# Tuning a minibinder against a histone-like protein

Target sequence: MSIQFKTVRRAEPGVVGGGQFKYYAAIERDRQVQMRQFIKAIWARSTVNMADVYAVIETFLQLIPEYLLDGRPIELGPLGKFSIGISSTGHLLPEEVNVYSIRNTRILFTPGNELKDQISLVKFVKVENDKLVLPTDVEPGQAA

Starting binder: DDDDDMRVRVKESEDGKSVIITITIIFNGKPRTIIFEVPKEDFNEPILEFLIILFELMVLASQ

Here is the predicted structure of the unmutated complex.
């Protein structure tokens, strides 16, 4: 089992006019798993008909954001745990904290041990047919 | 951007204990953005790819 990666060319971030281009590793995305393939794989491992598998999986995927938007953590065993995190401005007095103190919301994900164990066995294979990729407008690591 | 209508930004949290991942995709002409935070010791490229796939599936299921 392996994950394919390619070399992409991207402009350096934070530089007016895009800066100089550098080369980075990027996951090869043309091997995307489509929903139908995922459902078929689950169906092959169960006694439930395909339409019911589809309905269950779609409901599962819809419930993740629904519970998280209600502030409820979701523990999914081998896969891991999802919860909502926020960052806030600081205030001297408790009554100064309000909804405008919240700067960001994000999904906290702690991978489960099974997922981490499976991923630790993955090997990376470079693909040699990379081409010029359009510059990225925003780069990780810049201060907010 | 055919198959590359996606942007991924990775930065360290303020306390340095986590990695913050911002994923933006274009779906039906509209940007969709999600922000994940993962413990730094658990973050690697396979976990990032898993989160990207999960987000794409969640967007598709929200139709």

The target is a putative histone-like DNA-binding protein from Imperialibacter. The site combines an exposed strand, target R106 to P111, with a largely hydrophobic surface that includes target M35, L61, F82 and I119. The 63-residue binder pairs its third strand with that strand and lays its helix across the adjoining surface.

All structures and effects on binding here are computed predictions, not measurements. Each round mutates the parent sequence, the best binder so far.

## Round 1: E37T, E45K, I47A, L54K

What follows from changing one strand and three helix positions?

Prediction: The variant ranks far worse, with no reliable pose. Binder E37 forms a salt bridge with target R106, which threonine cannot keep. Alanine shortens I47, which rests on target P111, L115 and I119, while lysines replace E45 beside target I27 and L54 against target F82. Any of these could contribute.

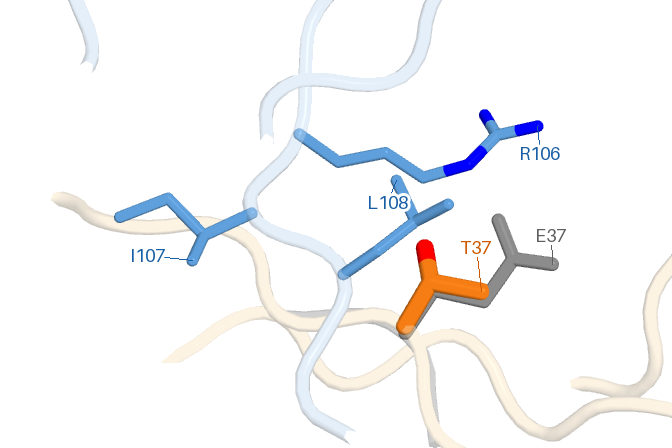
E37T near target R106, I107 and L108, with the old side chain gray, the new one orange and target residues blue. Each close-up shows one of several predicted models, with close polar atoms joined by dashes; the text follows the consensus of the predictions, so the two can differ.

## Round 2: E37W, L57T

How do tryptophan in the strand and threonine in the helix fare?

Prediction: Computed binding goes down sharply, and the pose becomes uncertain. Position 37 again gives up its charge, while threonine offers less hydrophobic surface than binder L57 presents to target M35 and L61.

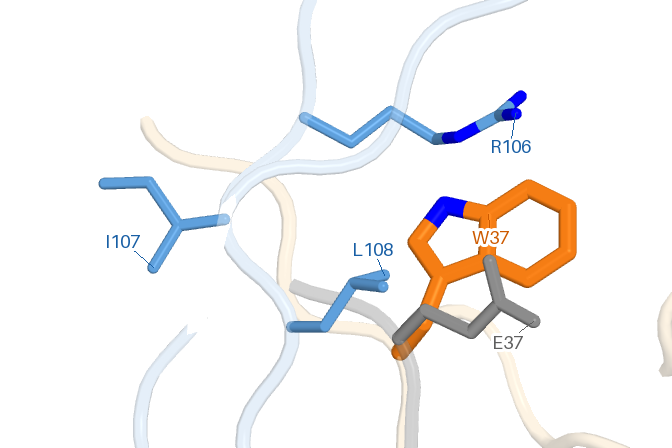
E37W beside target R106, I107 and L108.

## Round 3: I34V, P46I

What do two β-branched replacements do?

Prediction: The pair ranks better and is carried forward. Binder V34 keeps the contact with target I107. Binder I46 retains proline's partners, target I3, I119 and F124, and adds V122. Fuller hydrophobic packing may explain the gain, though neither mutation is tested alone.

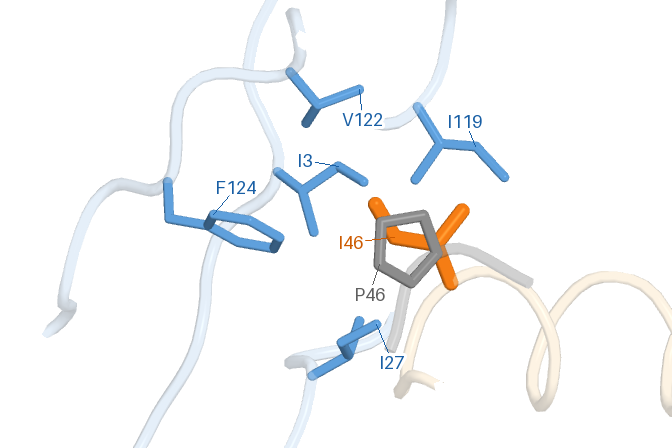
P46I among target I3, I119, V122 and F124.

## Round 4: T24S, V34N, F36Q, E56R

What is the effect of four polar replacements?

Prediction: They are predicted to destabilize the complex severely, leaving no dependable pose. Binder V34 and F36 both cover target I107, a job that amides probably do poorly. Arginine also replaces E56, which hydrogen-bonds to target Q32. Binder T24 has no steady target contact.

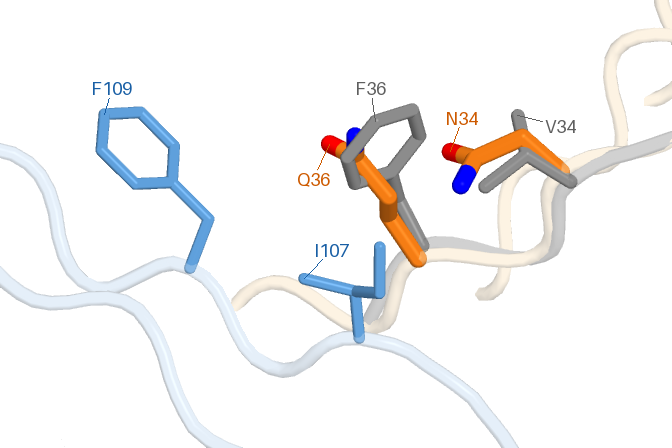
F36Q and V34N near target I107 and F109.

## Round 5: R7I, T24I, I53M, M58F

How do four hydrophobic replacements compare?

Prediction: The variant scores below the parent sequence. Binder M53 loses isoleucine's contact with target V33. F58 keeps target I64 but trades P65 for L61, perhaps because a rigid ring fits differently from methionine. Positions 7 and 24 make no steady target contact before or after.

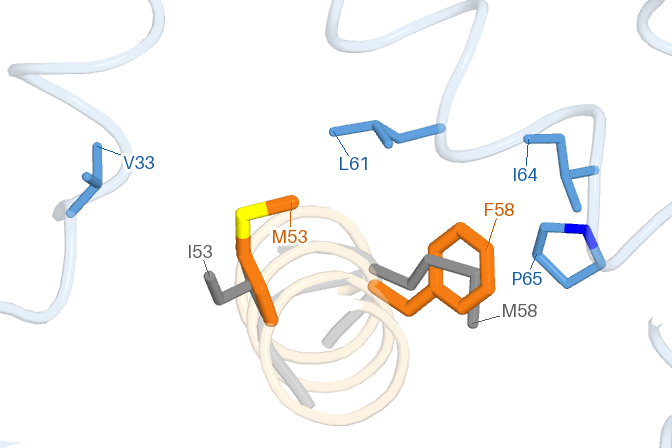
M58F and I53M with target V33, L61, I64 and P65.

## Round 6: R9L, V38F

What happens when the first and third strands change together?

Prediction: This pair is predicted to be strongly deleterious and cannot be placed with confidence. Binder V38 sits against target F109 and P111, where a ring may be too bulky. R9 has no steady target contact, although replacing it could affect the binder's fold.

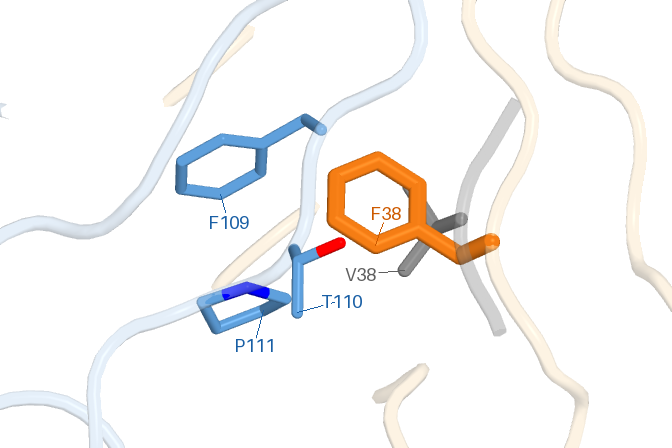
V38F near target F109, T110 and P111.

## Round 7: P39K, L57M

Where do lysine in the strand and methionine in the helix leave the design?

Prediction: Computed binding goes up, and both mutations are kept. Binder M57 touches target M35, F38 and L61, as leucine does. K39 drops proline's faint contact with target F109 and T110, and binder V38 loses target P111. These contacts do not explain the gain.

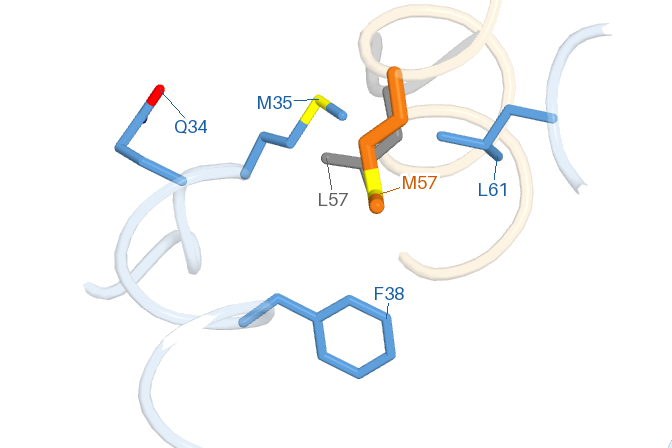
L57M with target M35, F38 and L61.

## Round 8: I20L, L48K

What comes of replacing a strand isoleucine and a helix leucine?

Prediction: The design ranks far worse, with no trustworthy pose. Binder I20 only grazes target R106, and L48 has no steady partner on the target. Interface contacts offer little explanation; the binder's own packing may be involved.

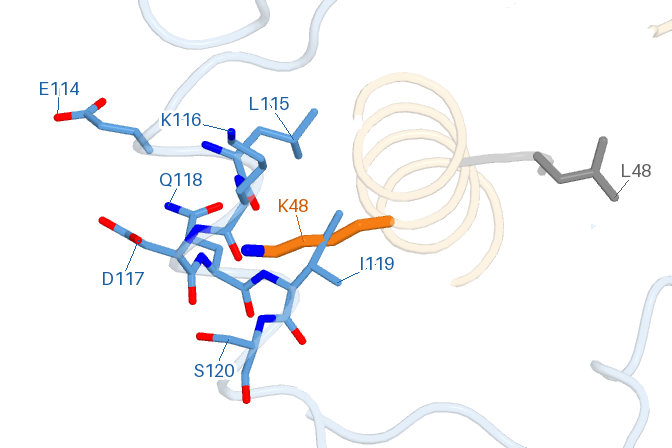
L48K near target L115, K116 and I119.

## Round 9: L51A, A61S

How does the helix respond to alanine and serine?

Prediction: The variant scores far below the parent sequence, and its placement is uncertain. Alanine removes most of the side chain that binder L51 sets against target F109. Serine adds polarity where binder A61 meets target L61 and hydrogen-bonds through its backbone to target Q62. Either could weaken hydrophobic packing.

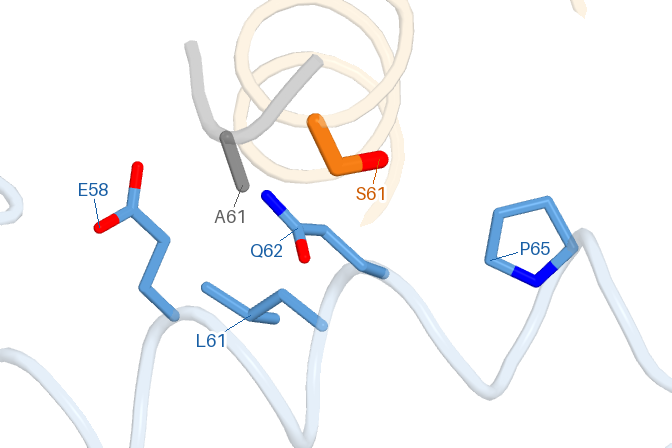
A61S near target E58, L61 and Q62.

## Round 10: F36W, V38T, F50L, L60I

What do four fairly conservative mutations do?

Prediction: Together they are predicted to be strongly deleterious, with no convincing pose. Binder F50 spans target L79, F82 and F109, which leucine may cover less fully. The others enlarge F36 against target I107, add a hydroxyl beside target F109, and reshape L60 against target M35. Their effects cannot be separated.

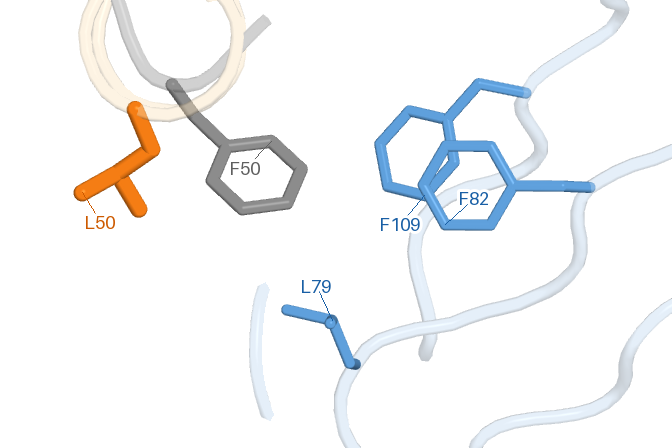
F50L near target L79, F82 and F109.

## Round 11: I35V, E37P, F50M, M57F

What results from two strand and two helix mutations?

Prediction: Computed binding falls steeply, and no clear pose emerges. Binder I35 and E37 pair through their backbones with target I107, and E37 also with target F109. Proline lacks both an amide hydrogen and a charge, so it probably disrupts this pairing and the salt bridge. Positions 50 and 57 also change shape at hydrophobic contacts.

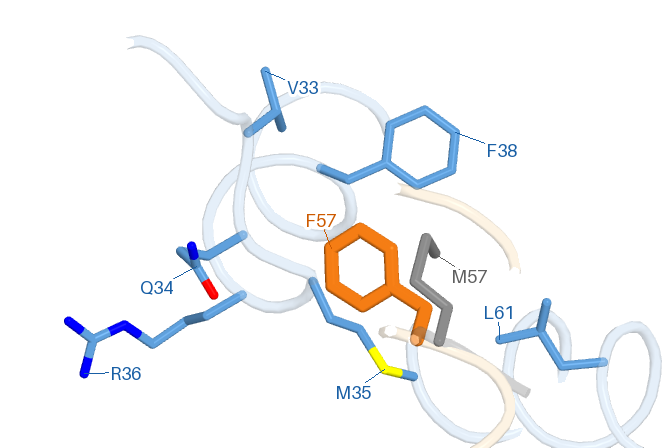
M57F near target M35, F38 and L61.

## Round 12: I53A, L54F

What if one helix residue shrinks while its neighbour grows?

Prediction: The pair is predicted to be about neutral, so the parent sequence stays. Binder F54 keeps target F82 and reaches I64, while A53 gives up light contact with target Q32 and V33. There appears to be room for a ring at 54.

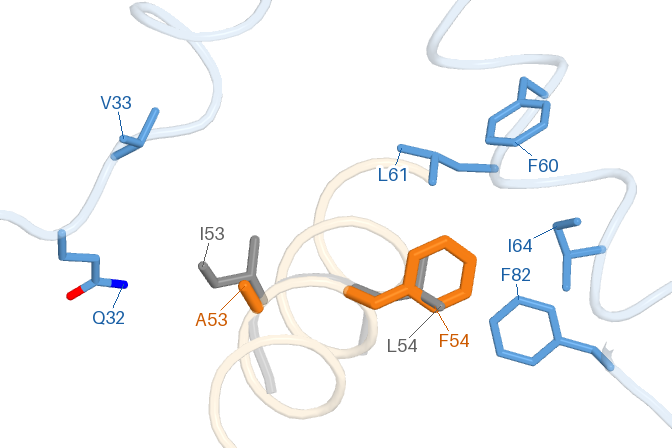
L54F and I53A with target V33, I64 and F82.

## Round 13: M6K, R9K, E49D, I53T

How do two lysines, an aspartate and a threonine fare?

Prediction: They are predicted to stabilize the complex, and all are carried forward. Binder D49 keeps the salt bridge to target R29 while losing target I27, and binder E45 gains a bridge to the same arginine. K6 leaves target R29 and brushes Q32; K9 and T53 make no steady target contact. The paired acids may account for the improvement.

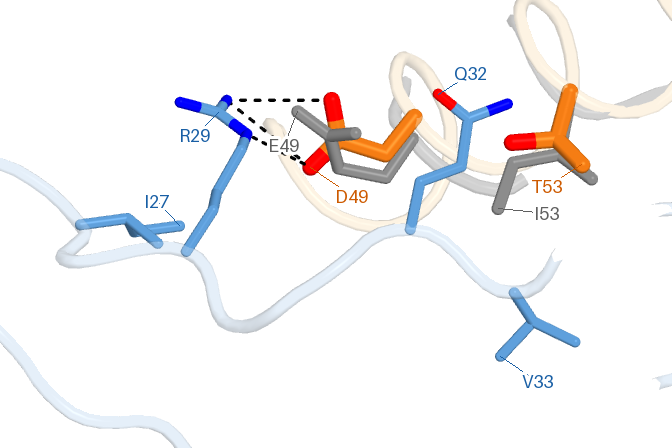
E49D and I53T with target I27, R29, Q32 and V33.

## Round 14: K39P, M57L

What happens when positions 39 and 57 revert?

Prediction: The reversion ranks far worse. Binder L57 holds target M35 and L61 but misses F38, while P39 again skims target F109 and T110. Leucine reaches target F38 before round 7, so any advantage of methionine seems to depend on context. Proline may also constrain the strand.

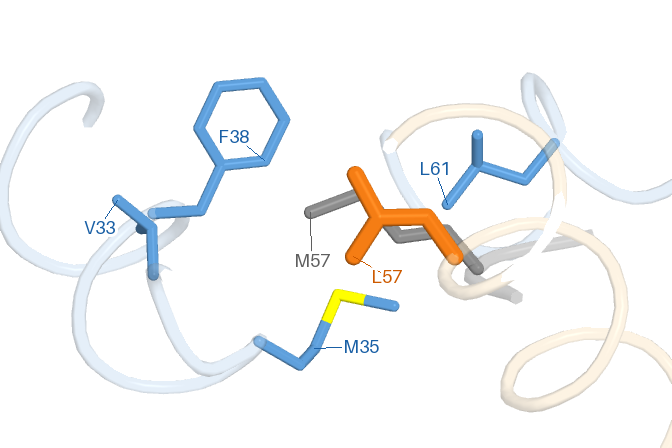
M57L with target M35, F38 and L61.

## Round 15: I35E, M57L

How does the same leucine fare alongside a strand glutamate?

Prediction: This variant scores below the parent sequence. Binder E35 keeps its backbone bond to target I107 and adds a salt bridge to target R106, but L57 again misses target F38. That shared loss suggests methionine helps, while leaving glutamate's own effect unresolved.

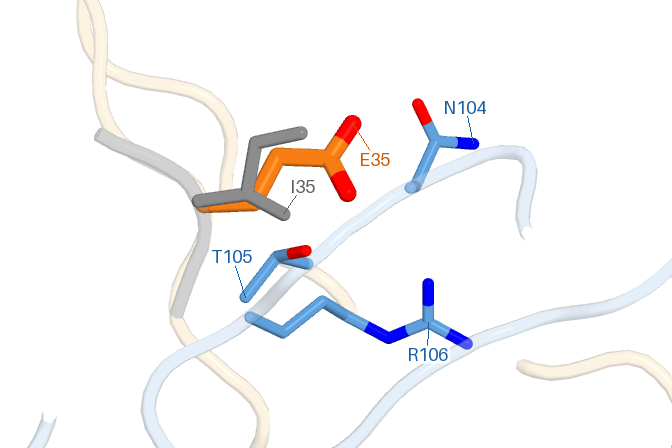
I35E beside target N104, T105 and R106.

## Round 16: N44S, L48K

What do a loop serine and a helix lysine do?

Prediction: The variant ranks about level, and the parent sequence stays. Binder S44 grazes target I119 as asparagine does. K48 lies near the like-charged target R29 without evident net cost. This points toward I20L as the problem in round 8, although the backgrounds differ.

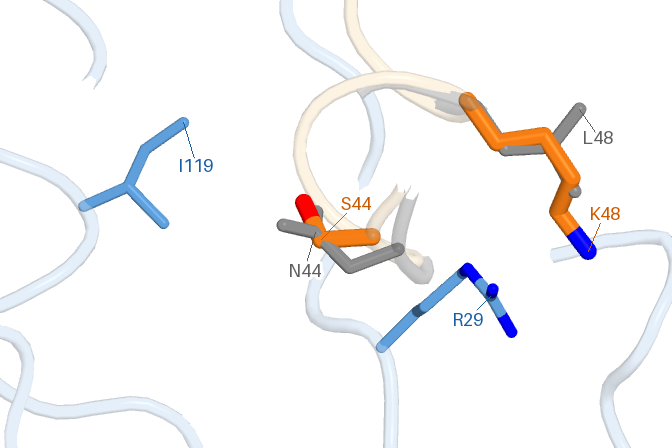
N44S and L48K with target R29 and I119.

## The resulting design

The best design comes from round 13 and carries M6K, R9K, I34V, P39K, P46I, E49D, I53T and L57M. It ranks far better than the start, with a confidently predicted interface.

Final binder: DDDDDKRVKVKESEDGKSVIITITIIFNGKPRTVIFEVKKEDFNEIILDFLITLFEMMVLASQ

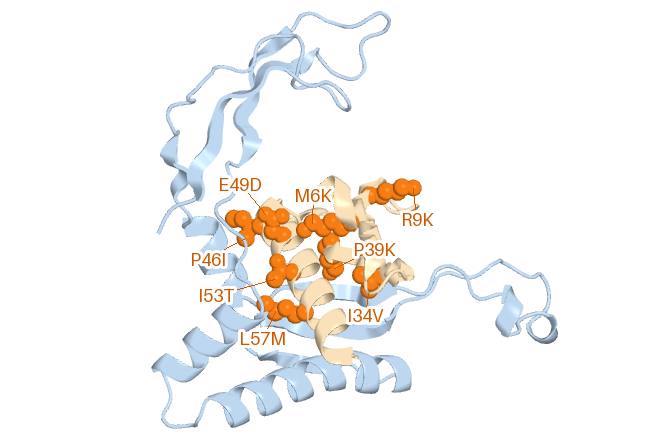
The final complex, with the target pale blue, the binder pale orange and side chains that differ from the start as orange spheres.

## What this target wants

The predictions favor a strand that pairs with target I107 and F109 through binder positions 35 and 37, with hydrophobic side chains at 34, 36 and 38. Binder acids meet the target's basic residues: E37 with R106, D42 with K116, and E45 and D49 with R29.

Along the helix, they favor isoleucines at 46 and 47 against target I119, F50 and L51 against target F109, and leucine or phenylalanine at 54 against target F82. Methionine suits 57, against target M35, F38 and L61, and 58, against target I64 and P65. Position 53 can be small or polar.

Because mutations come in groups, the cautions are inferences. The predictions argue against replacing E37, adding a ring at 38, putting proline at 39, and shrinking the hydrophobic contacts or making them polar.